Biochemist: The target is a stretch of a TOR-like serine/threonine protein kinase, and the binder is a 93-residue minibinder.

Target: MHLLFPALIRLFKVDASVEVRRGAIKILTRLIPCVQVTGHISSLVHHLKLVLDGNKEELRKAAIDALHCLAHALGEDFTIFIPSIHKLMV

Starting binder: SNGLSEEEEEELVKEMKKELEKKFRKRVDRAMKTAKSARELVKAFMEALLDVMEKASKAGGSEEADKIQLYLNEVASKKVDEILEFIAEKRKQ

The two are predicted to dock like this:
């Protein structure tokens, strides 16, 4: 079990201010291109969708940026997630 | 709090920032020397960040924890620059 997945979940769920959580998502976004996330894509997308489904606009914007970065990194492999993400954006 | 003035709380925050930053930087710098892949380095970075963020969350009250965690985010953000440059340099060779 890679500790990266539990660490990401805990950073999204840390009882912390919006700005602390936003900063953590931004750090993650900068590291996505360097990380082989293949084994964790569904879980990462799931937790980013939970942020996107929330009502904190600054967190929503950070989650959209992270999902956009994942789409660029994964290319066609990201296609299966697009319908459910699109529904949360409109 | 039990006997702590506002000045004493500010000094506690300052000391916690220093201690946790030192711990974070030392752990990441070690990983930069020992990691065998970009994935392994990023994993170590995230584990180091989580560790100090959890320790910070237990420091004093919620305002003190927030100040320390915001600081650690800034330290980590700058450290990402070093990690990305390190990975890029390794890939050129």
């Amino acid at each position: 079990m890679h500790l990266l997945f539990p660490a990401l979940i805990r950073l999204f769920k840390v009882d912390a201010s919006v700005e602390v959580r936003r900063g953590a998502i931004k750090i993650l976004t900068r590291l996505i291109p360097c990380v082989q996330v293949t084994g964790h894509i569904s879980s990462l997308v799931h937790h980013l969708k939970l942020v996107l489904d929330g009502n904190k606009e600054e967190l929503r914007k950070a989650a959209i940026d992270a999902l956009h970065c994942l789409a660029h990194a994964l290319g066609e492999d990201f296609t299966i997630f697009i319908p459910s993400i699109h529904k949360l954006m409109v | 709090s039990n006997g702590l003035s506002e000045e004493e709380e500010e000094e506690l925050v300052k000391e916690m920032k220093k201690e946790l930053e030192k711990k974070f930087r030392k752990r990441v710098d070690r990983a930069m020397k020992t990691a065998k892949s970009a994935r392994e380095l990023v994993k170590a970075f995230m584990e180091a960040l989580l560790d100090v963020m959890e320790k910070a969350s237990k420091a004093g009250g919620s305002e003190e924890a927030d100040k320390i965690q915001l600081y650690l985010n800034e330290v980590a953000s700058k450290k990402v620059d070093e990690i990305l440059e390190f990975i890029a340099e390794k890939r050129k060779q």

Where do they meet?

Structural biologist: The binder's second and third helices lie on a mostly helical patch of the target, where nonpolar L4, A7, L8, L11, V20, I27 and L31 are accompanied by charged R10 and R30. Every structure and outcome here is a computed prediction, presumably reasonable but not measured.

Biochemist: The first round is L84Q. The binder's L84, in the third helix, only grazes target R30 and C34. Would the swap make a poorer binder?

Structural biologist: No, a better one is predicted, so it stays. Q84 hydrogen-bonds to the backbone of R30, probably putting an amide to use where leucine had little to cover.

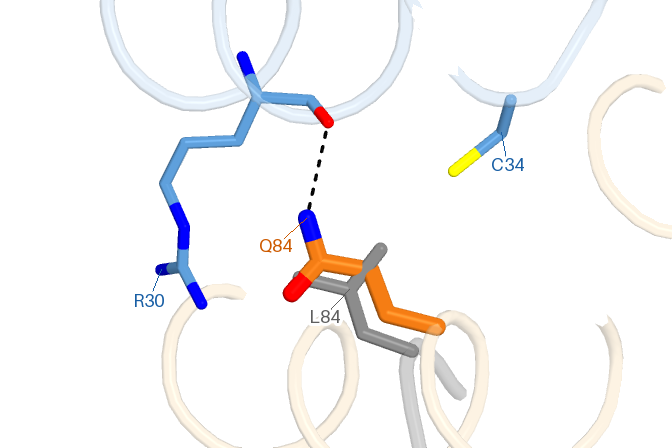
L84Q beside target R30 and C34, with the old side chain gray, the new one orange and target residues blue. In every panel, a dashed line is a polar contact in that particular model; the text goes by what most predictions agree on, which may be fewer bonds.

Biochemist: In the second helix, F45 rests on target I27 and L31, and L50 on R10 and L11. Does F45E+L50H make the binder stickier?

Structural biologist: No, far less sticky than the best design so far, by prediction, and no reliable binding arrangement emerges. Polar groups probably suit those greasy surfaces poorly, though neither swap can be singled out.

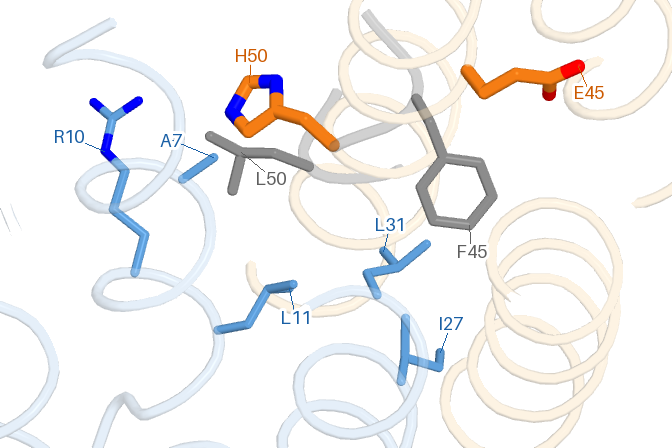
F45E+L50H laid onto the earlier design's pose, with target A7, R10, L11, I27 and L31.

Biochemist: The binder's S77, in the third helix, hydrogen-bonds to target R30 through both side chain and backbone. Is S77D favourable?

Structural biologist: It is predicted to be neutral, so serine remains. D77 keeps the backbone bond and forms salt bridges with target K26 and R30. The cost of stripping water from those charges may offset their attraction.

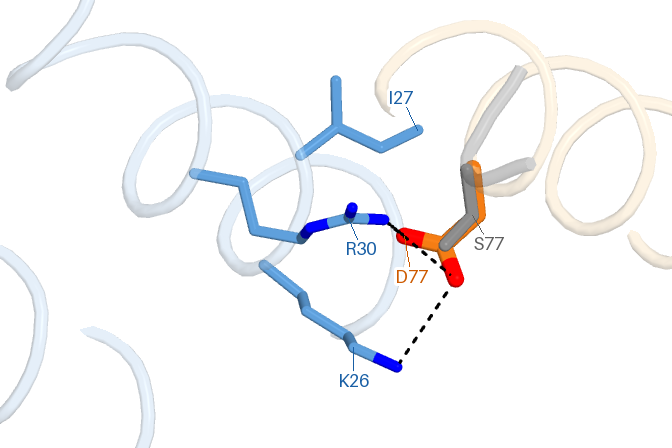
S77D with target K26, I27 and R30.

Biochemist: R39, in the binder's second helix, leans on target M1. Does R39N make a better or a worse binder?

Structural biologist: A better one, as modelled, and it is carried forward. N39 lies against target V35 and Q36 and hydrogen-bonds to the Q36 backbone. The short amide seems well sized to reach that loop.

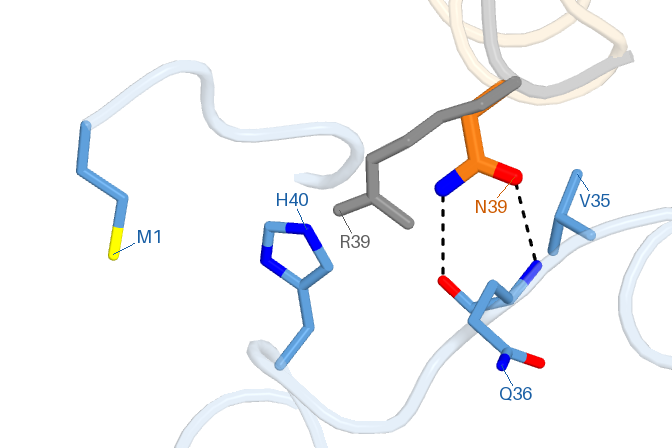
R39N with target M1, V35, Q36 and H40.

Biochemist: Q69, in the third helix, touches target V20. Is Q69Y a gain or a loss?

Structural biologist: A predicted loss. Y69 covers target A16 as well as V20, and binder D66 gains a bond to the target's S17 backbone, but binder N73 leaves target G23. The bulky ring may unsettle the neighbouring fit.

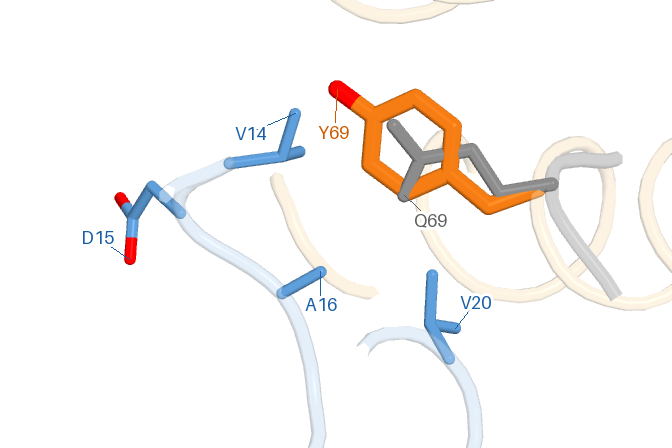
Q69Y with target V14, D15, A16 and V20.

Biochemist: E54, in the second helix, forms a salt bridge with target R10. Is the E54Y variant a stronger binder?

Structural biologist: No, it is expected to bind about as well, and glutamate stays. Y54 finds no lasting contact, and binder M53 comes off target L11. The salt bridge appears dispensable in this variant.

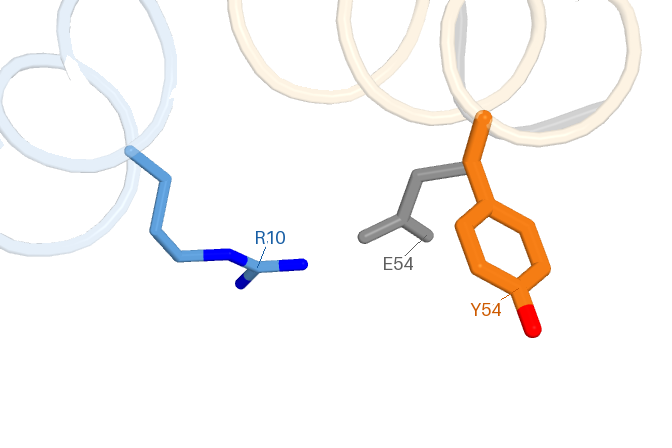
E54Y with target R10.

Biochemist: In the third helix, L70 sits on target E19 and V20, while A76 just brushes I27. Suppose L70H+A76W were present. Would binding suffer?

Structural biologist: Yes, severely, according to the prediction, which gives no dependable placement for the binder. Histidine may be a poor substitute for leucine, or tryptophan may crowd the target helix; the pair leaves that open.

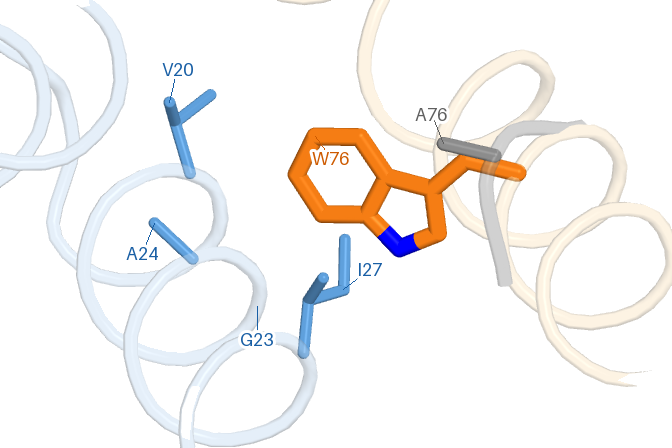
A76W with target V20, G23, A24 and I27.

Biochemist: Further along that helix, V80 contacts target R30 and L31. Does V80A make the binder stickier?

Structural biologist: No, less sticky, as computed. A80 still reaches L31 but loses R30. Valine's extra carbons probably fill space against the nonpolar stem of the arginine.

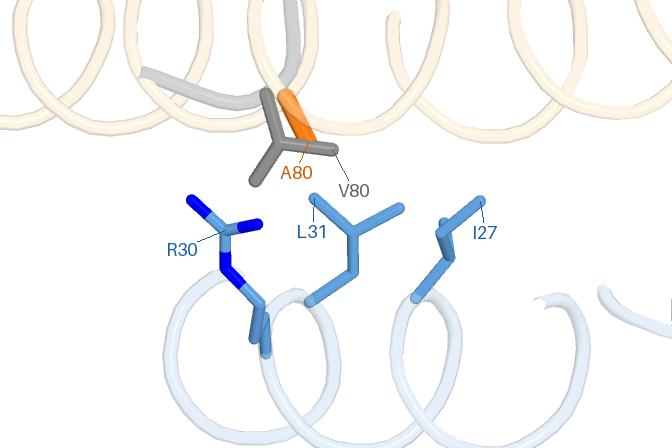
V80A with target I27, R30 and L31.

Biochemist: The binder's E85, also in the third helix, has no persistent contact with the target. Is E85A a favourable swap?

Structural biologist: Neither favourable nor harmful in the prediction, so it is not adopted. A85 makes no persistent contact either, which fits a position outside the interface.

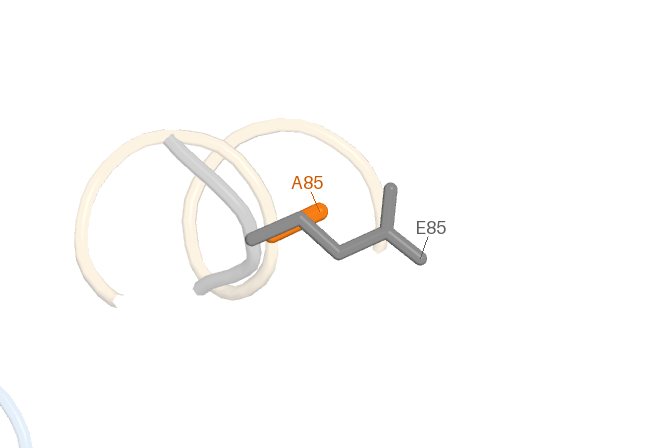
E85A, with no target residue near enough to be drawn.

Biochemist: Binder N39 touches target V35 and Q36 and bonds to the Q36 backbone, while binder D81 pairs with target R30. Better or worse with N39V+D81W?

Structural biologist: Much worse, by prediction. V39 keeps only V35, and W81 lies against R30 with no charge to offer it. Losing the hydrogen bond, the salt bridge or both could account for the drop.

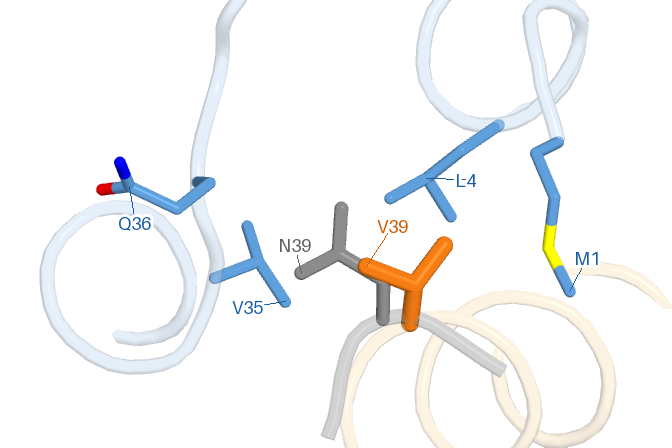
N39V with target M1, L4, V35 and Q36.

Biochemist: E82, in the third helix, makes no stable contact with the target. Is E82P a gain or a loss?

Structural biologist: A large predicted loss, with no convincing model of the complex. Proline lacks the backbone hydrogen a helix needs, so it probably distorts the segment that carries the binder's V80, D81 and Q84.

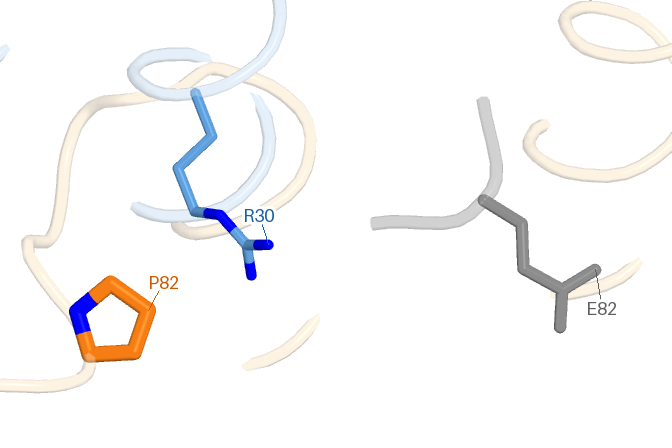
E82P laid onto the earlier design's pose, with target R30.

Biochemist: In the second helix, K43 touches target H2, and L50 now covers A7, R10 and L11. Is K43A+L50M a stronger binder?

Structural biologist: Yes, far stronger in the prediction, and it becomes the best design so far. A43 meets target H2 and L4, while M50 keeps R10 and L11. Binder M46 gains target A7 and L11, and E47 gains A7, though binder L49 and M53 lose L11. A small side chain and a flexible one may let the helix settle more snugly, but their shares cannot be separated.

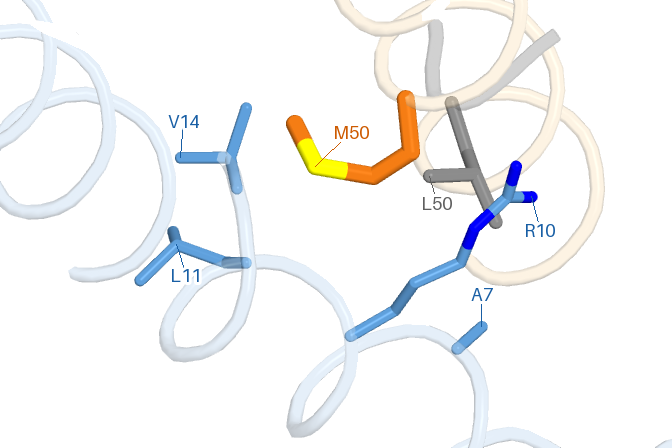
L50M with target A7, R10, L11 and V14.

Biochemist: Binder E54 still pairs with target R10. Would E54L make a poorer binder?

Structural biologist: Yes, a poorer one is predicted. L54 hardly reaches R10. Binder N39 also loses target L4, M46 loses L8, and Q69 loses a bond to the D15 backbone. Tyrosine gave up the salt bridge without penalty in an earlier design, so these wider shifts may matter more than the charge alone.

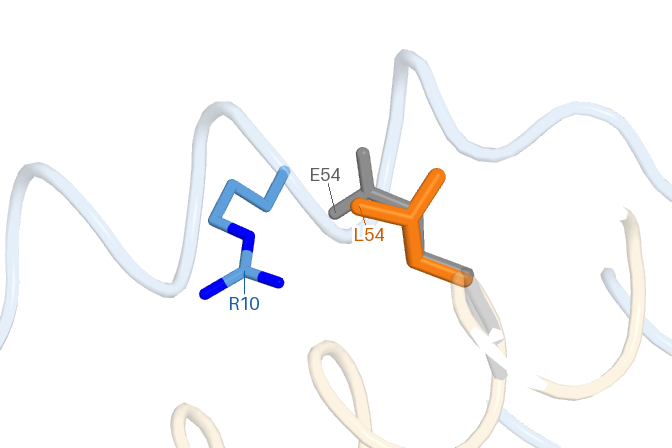
E54L with target R10.

Biochemist: Binder M46 nestles among target A7, L8, L11 and L31. Binder N73 touches G23 and hydrogen-bonds to the V20 backbone. Does M46L+N73L make it stickier?

Structural biologist: No, about equally sticky, as modelled, so neither is kept. L46 holds all but L11, and L73 rests on V20 and G23 without the bond. Nearby contacts shuffle, with binder A43 gaining target L3 and E47 losing A7. The gains and losses may simply cancel.

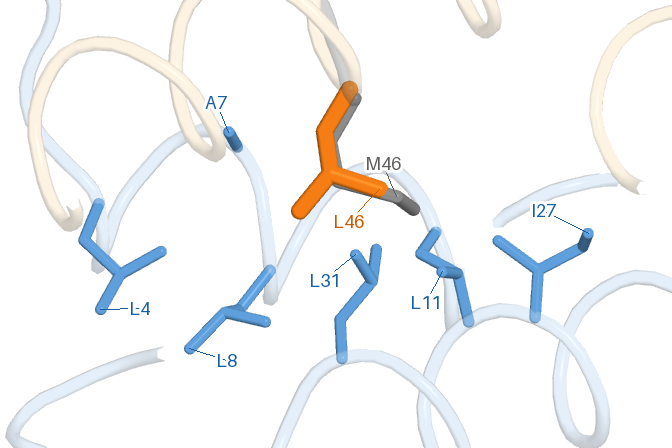
M46L with target L4, A7, L8, L11, I27 and L31.

Biochemist: Binder L70 lies against target E19 and V20. Is L70M favourable?

Structural biologist: No, it is predicted to be very unfavourable. M70 touches the same residues, so its own contacts don't explain that. On the other helix, binder M46 trades target A7 and L8 for L28, N39 loses L4, and E47 gains polar bonds to A7 and R10. Leucine's branched shape may help hold the whole binder in register.

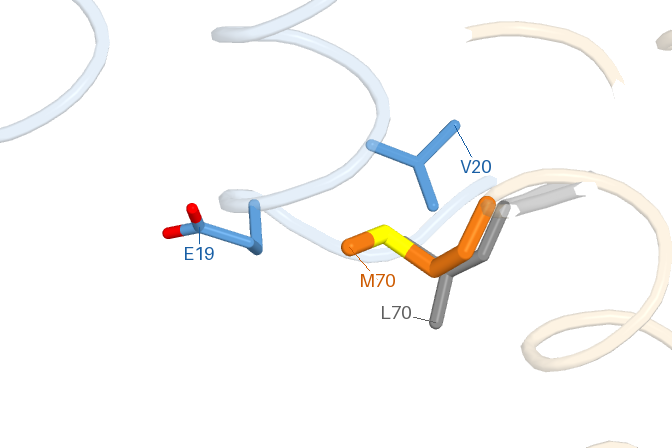
L70M with target E19 and V20.

Biochemist: With binder M46 on target A7, L8, L11 and L31, does M46I make a better or a worse binder?

Structural biologist: Neither; predicted binding stays comparable, and methionine remains. I46 keeps A7 and L11 but loses L8 and L31, while binder A43 and A44 pick up target L3 and H2. This position seems to accept nonpolar side chains of differing shape.

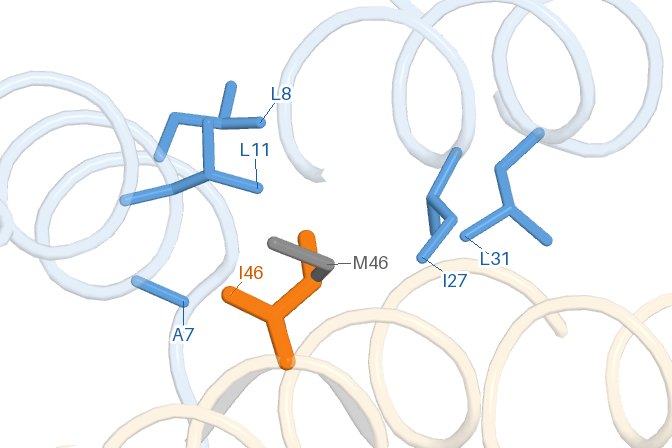
M46I with target A7, L8, L11, I27 and L31.

Biochemist: Which design comes out best overall?

Structural biologist: The one carrying R39N+K43A+L50M+L84Q, which is predicted to bind far better than the start, with a confidently modelled interface.

Final binder: SNGLSEEEEEELVKEMKKELEKKFRKRVDRAMKTAKSANELVAAFMEALMDVMEKASKAGGSEEADKIQLYLNEVASKKVDEIQEFIAEKRKQ

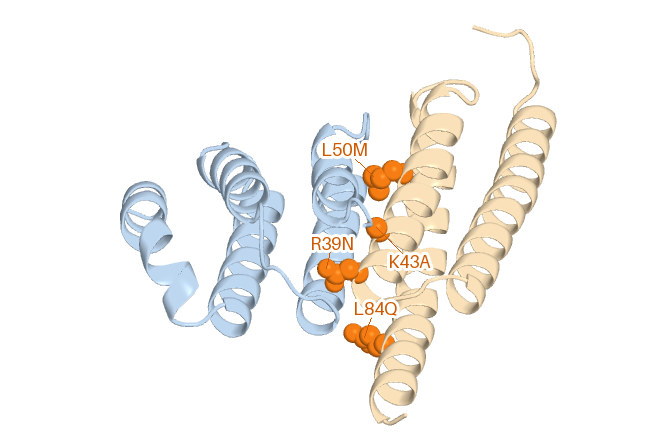
The final complex, with the target pale blue, the binder pale orange and side chains that differ from the start as orange spheres.

Biochemist: So what does this target want from a binder?

Structural biologist: The predictions favour a nonpolar centre, with binder V42, F45, M46 and M50 covering the target's L4, A7, L8, L11, I27 and L31. Position 46 tolerates isoleucine, and alanine at 43 is favoured together with methionine at 50. On the third helix, they prefer leucine at 70 against target E19 and V20, and valine at 80 against R30 and L31.

Around that centre, they favour amides that reach the target's backbone: N39 to Q36, Q84 to R30, and Q69 to D15. Binder E54 and D51 pair with target R10, and D81 with R30, although adding another acid at 77 brings no predicted benefit.

They argue against proline in the third helix, alanine at 80, tyrosine at 69, leucine at 54 and even the mild change to methionine at 70. The pairs F45E+L50H, L70H+A76W and N39V+D81W are also best avoided, without either partner taking the blame alone.